Researcher: The target is phenol hydroxylase from Pseudomonadota, possibly a single domain of it: MTMLKTLAPYEFKSRDAVENYKGRQLLYVNWERHRMFSRPFVLALPPETPFSVIIDQYMTECFSYHPDWKQIDWNTVVWQNGNTPFTPDRNKSLKENGIGHKDLIRFRTPGLDGIAGTGY

The starting nanobody is: EVQLLESGGGLVQPGGSLRLSCAASGFTRNTRLEYWVRQAPGKGPEWVSTILAKNGKTYYADSVKGRFTISRDNSKNTLYLQMNSLRAEDTAVYYCAKEDGPSPLLSEYYRGQGTLVTVSS

Predicted complex (target, then binder):
Amino acid sequence: MTMLKTLAPYEFKSRDAVENYKGRQLLYVNWERHRMFSRPFVLALPPETPFSVIIDQYMTECFSYHPDWKQIDWNTVVWQNGNTPFTPDRNKSLKENGIGHKDLIRFRTPGLDGIAGTGY
Amino acid sequence: EVQLLESGGGLVQPGGSLRLSCAASGFTRNTRLEYWVRQAPGKGPEWVSTILAKNGKTYYADSVKGRFTISRDNSKNTLYLQMNSLRAEDTAVYYCAKEDGPSPLLSEYYRGQGTLVTVSS
Repeated sequence: MTMLKTLAPYEFKSRDAVENYKGRQLLYVNWERHRMFSRPFVLALPPETPFSVIIDQYMTECFSYHPDWKQIDWNTVVWQNGNTPFTPDRNKSLKENGIGHKDLIRFRTPGLDGIAGTGY
Repeated sequence: EVQLLESGGGLVQPGGSLRLSCAASGFTRNTRLEYWVRQAPGKGPEWVSTILAKNGKTYYADSVKGRFTISRDNSKNTLYLQMNSLRAEDTAVYYCAKEDGPSPLLSEYYRGQGTLVTVSS
């Protein structure tokens, strides 16, 4: 039995407040082939936020309920910004990685394709 | 009211050391992470170092790794940056900052007024 969960409140309707709040940018994050997470997560973060903190704090907080999370080999993860492949530097900020306002970061974990490989 | 107060900046010779402090008051119990950002003259802000509240894990920019150490004294509600082997390119205004809130989407970000570090012979 698969149970859909709301993993975080959306700040979608707070875009104007976020854009007016001291230089924070919106970042959308999607774990490919994991439809248990029904929408990309939305984060509102300073451009100086390091990518290691994106992974270790924010993505962990959003995605770690899924059983695939604990099995990720981060060296094999395939990243895209929108439709453009890229390799994020964990020791650099969003800005230094070229990640801009309202960008969508997609990641795919080869071999981990949802519960029993179903894409959930 | 949340306040962050940096101190410990000053003039130092290359190769020298400084310790920056950031005293925090008025914070909720929902601190999620604390960090240092610096801004050199004529440049945009540059991330320096982060410490996570939940497990104390630390992160450093490549430009400072091995020379700078972030730490926190929970009993004094104070964040530190120990800066060793200082170089001219470390000259900047250093700001401490804090993410405080129950979740990443409901967090507020606070930044102090900064403390100037000048590394010059």

Modeller: All structures and shifts in binding here come from a computed assessment of each variant's interface, not from measurement.

Researcher: With each chain numbered sequentially, what does N30S in the binder's CDR1 do?

Modeller: Predicted binding is reduced, so the starting design remains the incumbent. Binder N30 has no steady contact with the target, yet with the smaller serine the complex cannot be modelled confidently. The contacts don't explain why.

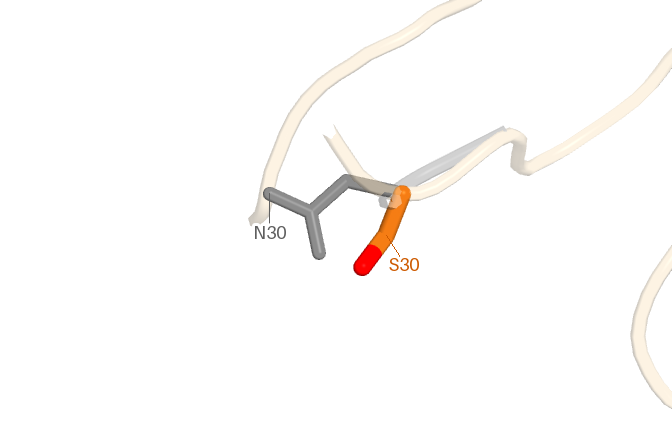
N30S overlaid on the earlier pose, with the old side chain gray, the new one orange and no target residue (blue in close-ups) near enough to draw. In every panel, a dashed line is a polar contact in that particular model; the text counts only contacts that most of the models share.

Researcher: What about P102L with L105F, both in CDR3?

Modeller: The pair gives a predicted gain and becomes the incumbent. Position 102 has no steady partner before or after. L105 rests against target V42, which F105 only grazes, and binder P104 loses contact with target E61. A more flexible loop or a larger hydrophobic side chain might help, but neither change can be credited alone.

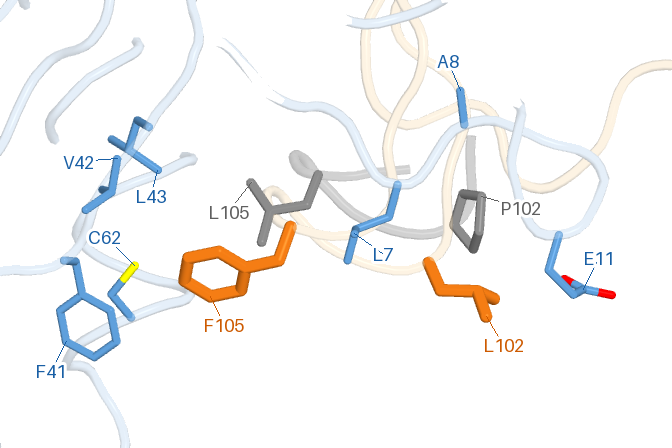
L105F and P102L, with target residues including F41, V42, L43 and C62.

Researcher: How does L52F in CDR2 fare?

Modeller: It comes out far behind in the prediction. The leucine lies against target Q57, whereas the phenylalanine candidate has no reliable placement. A rigid ring may be too bulky there.

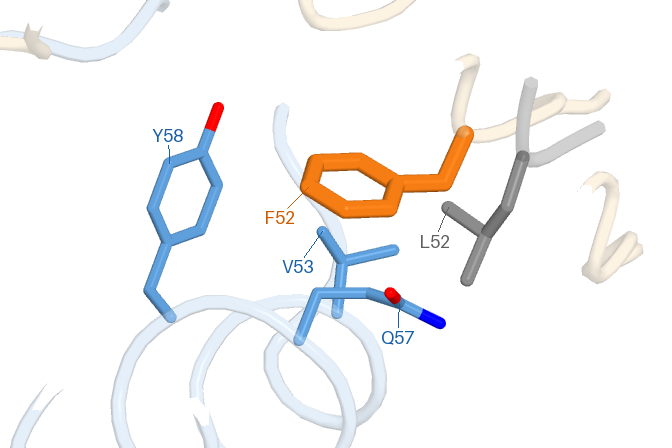
L52F beside target V53, Q57 and Y58.

Researcher: And T50L with K57Y, in the same loop?

Modeller: Predicted affinity is much lower. In the incumbent, T50 touches target V53 and K57 forms a salt bridge with target D56; the candidate yields no trustworthy complex. Tyrosine cannot supply that positive charge, and leucine may crowd V53, so either could be responsible.

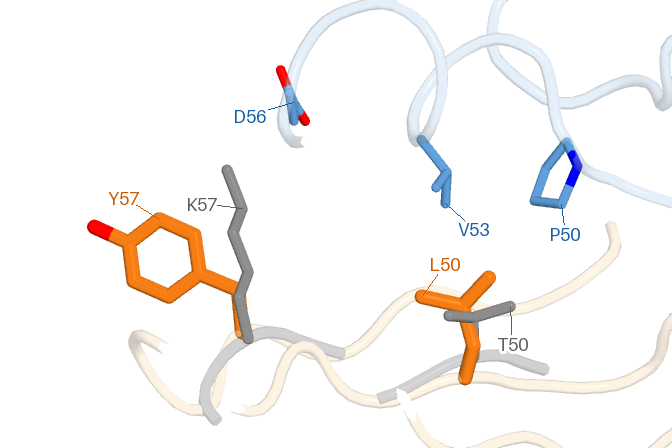
T50L and K57Y with target P50, V53 and D56.

Researcher: What happens with F105D and L106F in CDR3?

Modeller: There is a large predicted loss. Beforehand, F105 brushes target V42 and L106 has no steady partner; afterwards, the binder's position is uncertain. Placing a charge by a hydrophobic patch is plausibly costly, though the ring at 106 may contribute.

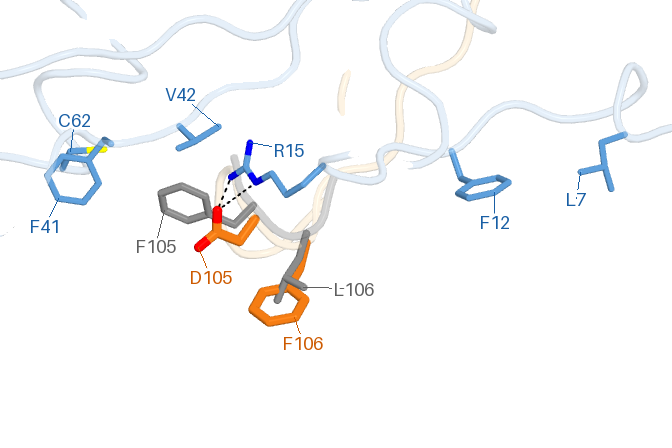
F105D and L106F near target L7, F12, R15, F41, V42 and C62.

Researcher: Suppose N30S is paired with L106K in CDR3?

Modeller: Predicted binding is improved, and both changes carry forward. Position 30 still has no steady contact, while K106, unlike the leucine, just reaches target E19. Binder P104 regains target E61 and leaves target L43. Attraction between lysine and glutamate could help, but N30S alone was assessed on a different background, so the effects aren't separated.

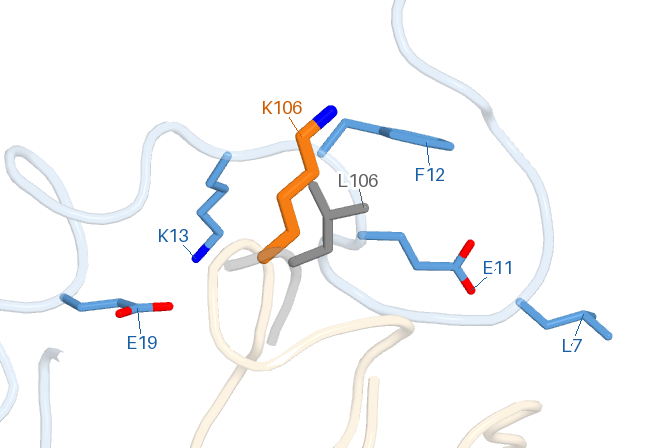
L106K among target L7, E11, F12, K13 and E19.

Researcher: What does L52F do on this incumbent?

Modeller: Again, predicted affinity is far lower. The leucine's contact with target Q57 gives way to an unresolved binding arrangement. The same result on both backgrounds supports a poor fit for the ring.

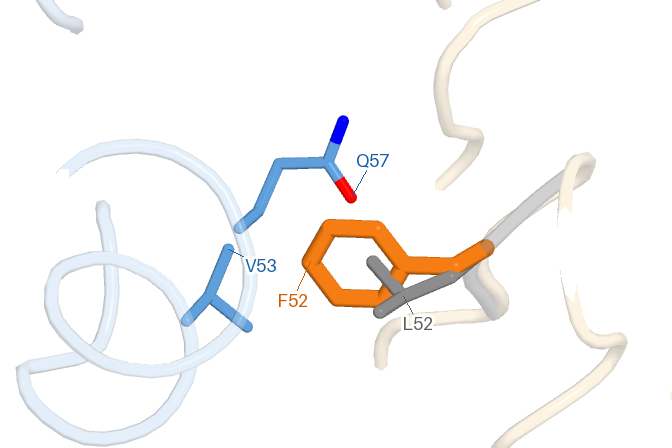
L52F overlaid on the earlier pose, with target V53 and Q57.

Researcher: How about K54Q in CDR2 with F105E in CDR3?

Modeller: That candidate falls well behind in the prediction and cannot be placed with confidence. In the incumbent, K54 hydrogen-bonds to the backbone of target D56, and F105 now nestles against target F41 and C62. Glutamate probably suits that nonpolar surface badly, although replacing the lysine may also matter.

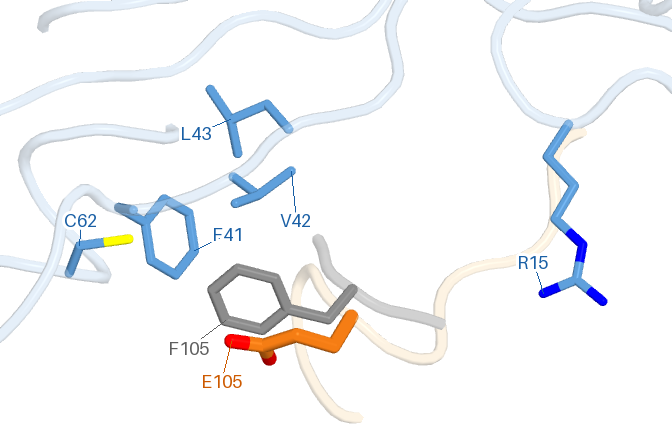
F105E with target R15, F41, V42, L43 and C62.

Researcher: And Y59N in CDR2?

Modeller: Predicted binding is sharply reduced. Y59 lies across target S52, V53 and D56 and hydrogen-bonds to D56. With asparagine, no dependable complex emerges; it is polar but probably too short to cover that surface.

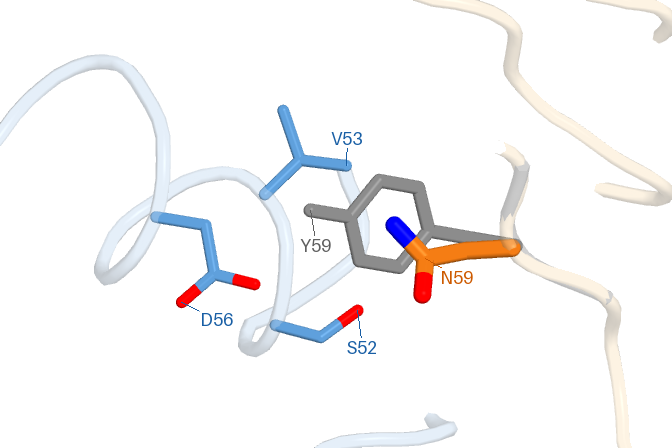
Y59N overlaid on the earlier pose, beside target S52, V53 and D56.

Researcher: What about Y59F together with Y110L in CDR3?

Modeller: They bring a large predicted loss, with the binding geometry left uncertain. Phenylalanine keeps the ring but lacks the hydroxyl for bonding to target D56. That is a plausible cause, since binder Y110 has no steady target contact in the incumbent, but Y110L cannot be excluded.

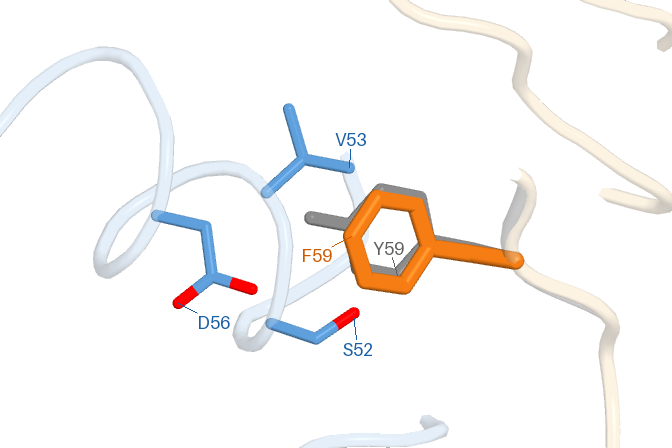
Y59F overlaid on the earlier pose, with target S52, V53 and D56.

Researcher: How does L33I in CDR1 compare?

Modeller: Predicted binding is essentially unchanged, so the incumbent keeps L33. Leucine contacts target Y58, and isoleucine reaches Q57 as well. The binder shifts, bringing its P45 against target E48 and its L52 against target V53. Either hydrophobic isomer seems acceptable, and added contacts need not mean a better design.

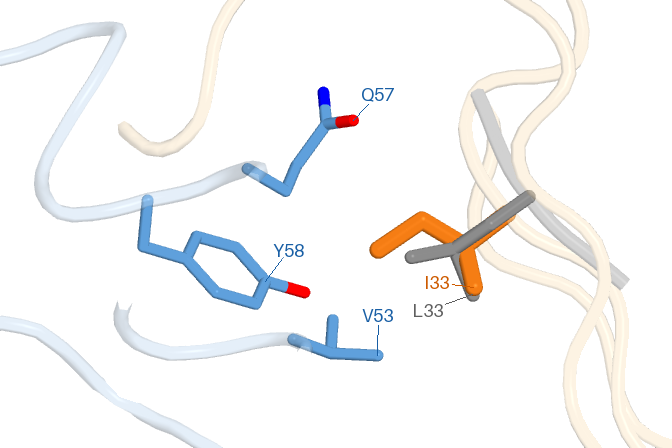
L33I next to target V53, Q57 and Y58.

Researcher: What does E108P do in CDR3?

Modeller: Predicted affinity is much lower. The glutamate skims target Y10 and R24, while proline has no steady partner. Binder D62 loses its hydrogen bond to target N91, though binder E46 also leaves the like-charged target E96. Proline restricts the backbone and may distort the loop, which could matter more than the faint contacts lost at 108.

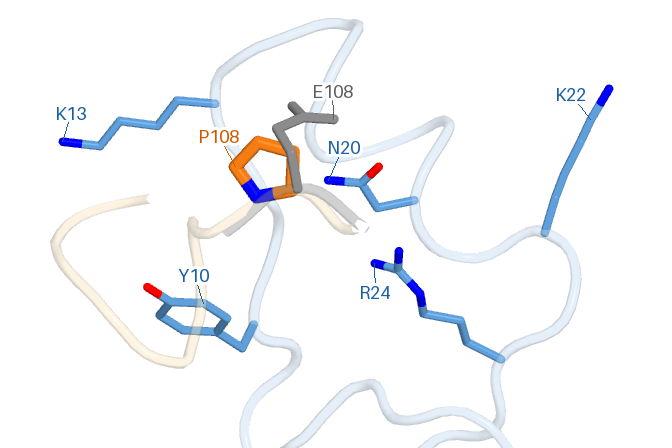
E108P with target Y10, K13, N20, K22 and R24.

Researcher: And L52Y in CDR2 with Y109W in CDR3?

Modeller: The pair comes out behind in the prediction. Y52 still meets target Q57. W109 retains target R24 and P46 and adds Y21, but loses the tyrosine's hydrogen bond to target Y58. As the pose moves, binder L33 meets target V53, binder P45 meets target E48, and binder Y59 hydrogen-bonds to target Q57. Meanwhile binder K54 and P104 let go of target D56 and E61, respectively. The larger rings may force a less suitable fit, with neither singled out.

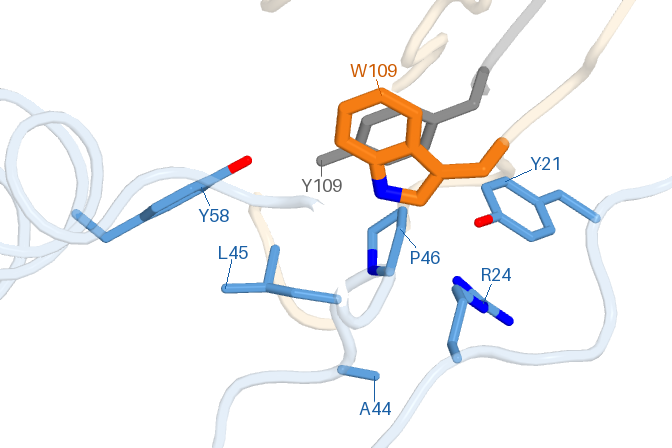
Y109W among target Y21, R24, A44, L45, P46 and Y58.

Researcher: What follows from Y35K in CDR1?

Modeller: A large predicted loss. Y35 lightly touches target P46 and E48, while lysine grazes only P46. The binder shifts, its P104 meets target L43, and its E46 and D62 move away from like charges on the target. Those contacts don't explain the drop; perhaps the ring supports the binder's own surface.

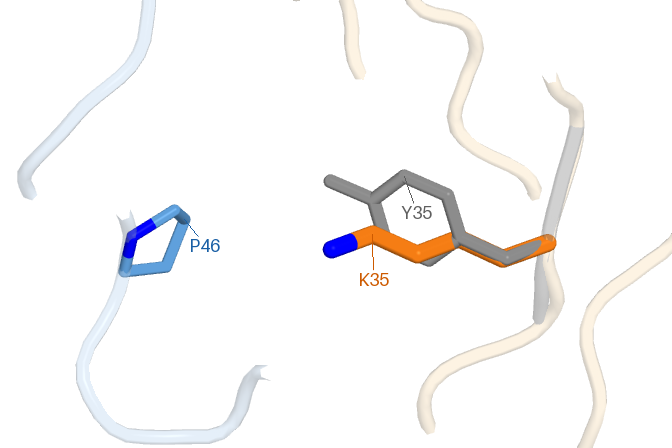
Y35K near target P46, with the old binder overlaid on the new pose.

Researcher: How does D100E in CDR3 fare?

Modeller: It comes out ahead in the prediction and becomes the incumbent. Neither aspartate nor glutamate contacts the target steadily, but the pose shifts. The same charge on a longer side chain may adjust the loop, though the contacts offer no direct explanation.

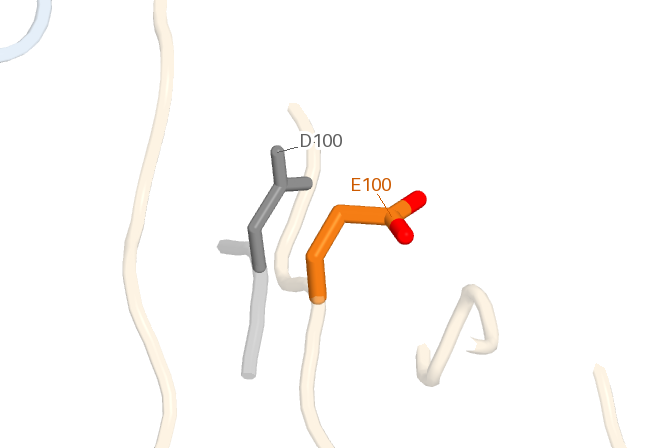
D100E, with no target residue close enough to draw.

Researcher: What about Y59H in CDR2?

Modeller: Predicted binding is greatly reduced. Histidine keeps target S52 and D56, including the hydrogen bond, but loses V53. The binder repositions, with its L52 and K57 settling against target D56. A hydrogen bond alone seems insufficient here, and tyrosine's larger ring probably matters too.

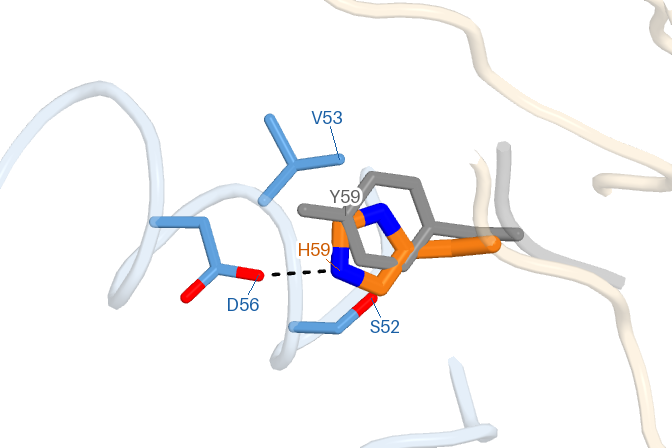
Y59H beside target S52, V53 and D56.

Researcher: And T28F in CDR1 with L52N in CDR2?

Modeller: Predicted affinity is far lower, and no convincing bound arrangement appears. In the incumbent, T28 has no steady partner and L52 leans on target Q57. Polar asparagine may replace that packing poorly, but T28F could share the blame.

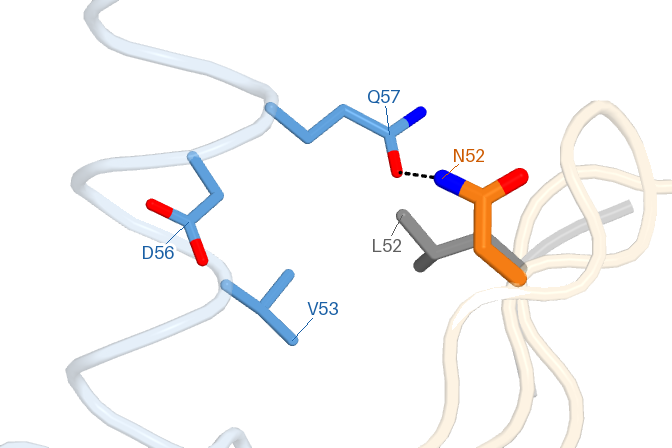
L52N with target V53, D56 and Q57.

Researcher: Which candidate is best overall?

Modeller: The one carrying N30S, D100E, P102L, L105F and L106K. Its predicted binding is far better than the starting design's, and its interface is modelled with moderate confidence. Its sequence is: EVQLLESGGGLVQPGGSLRLSCAASGFTRSTRLEYWVRQAPGKGPEWVSTILAKNGKTYYADSVKGRFTISRDNSKNTLYLQMNSLRAEDTAVYYCAKEEGLSPFKSEYYRGQGTLVTVSS

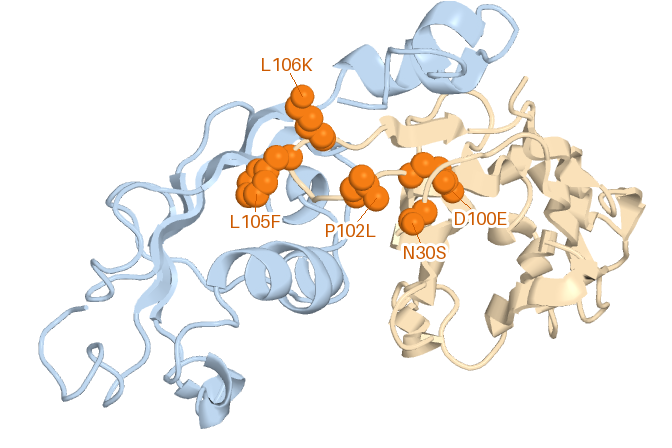
The whole final complex, with the target pale blue, the binder pale orange and side chains that differ from the start as orange spheres.

Researcher: What does this target want from a binder?

Modeller: Along the target's helical stretch from S52 to C62, the predictions favor close packing combined with polar partners. The clearest case is binder Y59, whose ring covers target V53 while it hydrogen-bonds to target D56. Binder K57 and R32 supply positive charges for target D56 and E61, and binder E99 and Y109 hydrogen-bond to target Y58. Modest side chains fill in on the binder: threonine at 50, leucine at 52, and leucine or isoleucine at 33.

Elsewhere, the favored design sets hydrophobic F105 against target F41, L43 and C62. It surrounds target E48 with a hydrogen bond from Y35, packing from W47 and a salt bridge from R111. Binder R32, W47, E99 and R111 are never varied, so their roles rest on modelled contacts alone. The predictions also favor glutamate over aspartate at binder position 100, while S30, L102, F105 and K106 are supported only through paired changes.

In the binder, they argue against proline at 108, lysine at 35, phenylalanine at 52 and replacing Y59. Less certainly, because other changes accompany them, they disfavor an acid at 105, tryptophan at 109 and losing the charge at 57.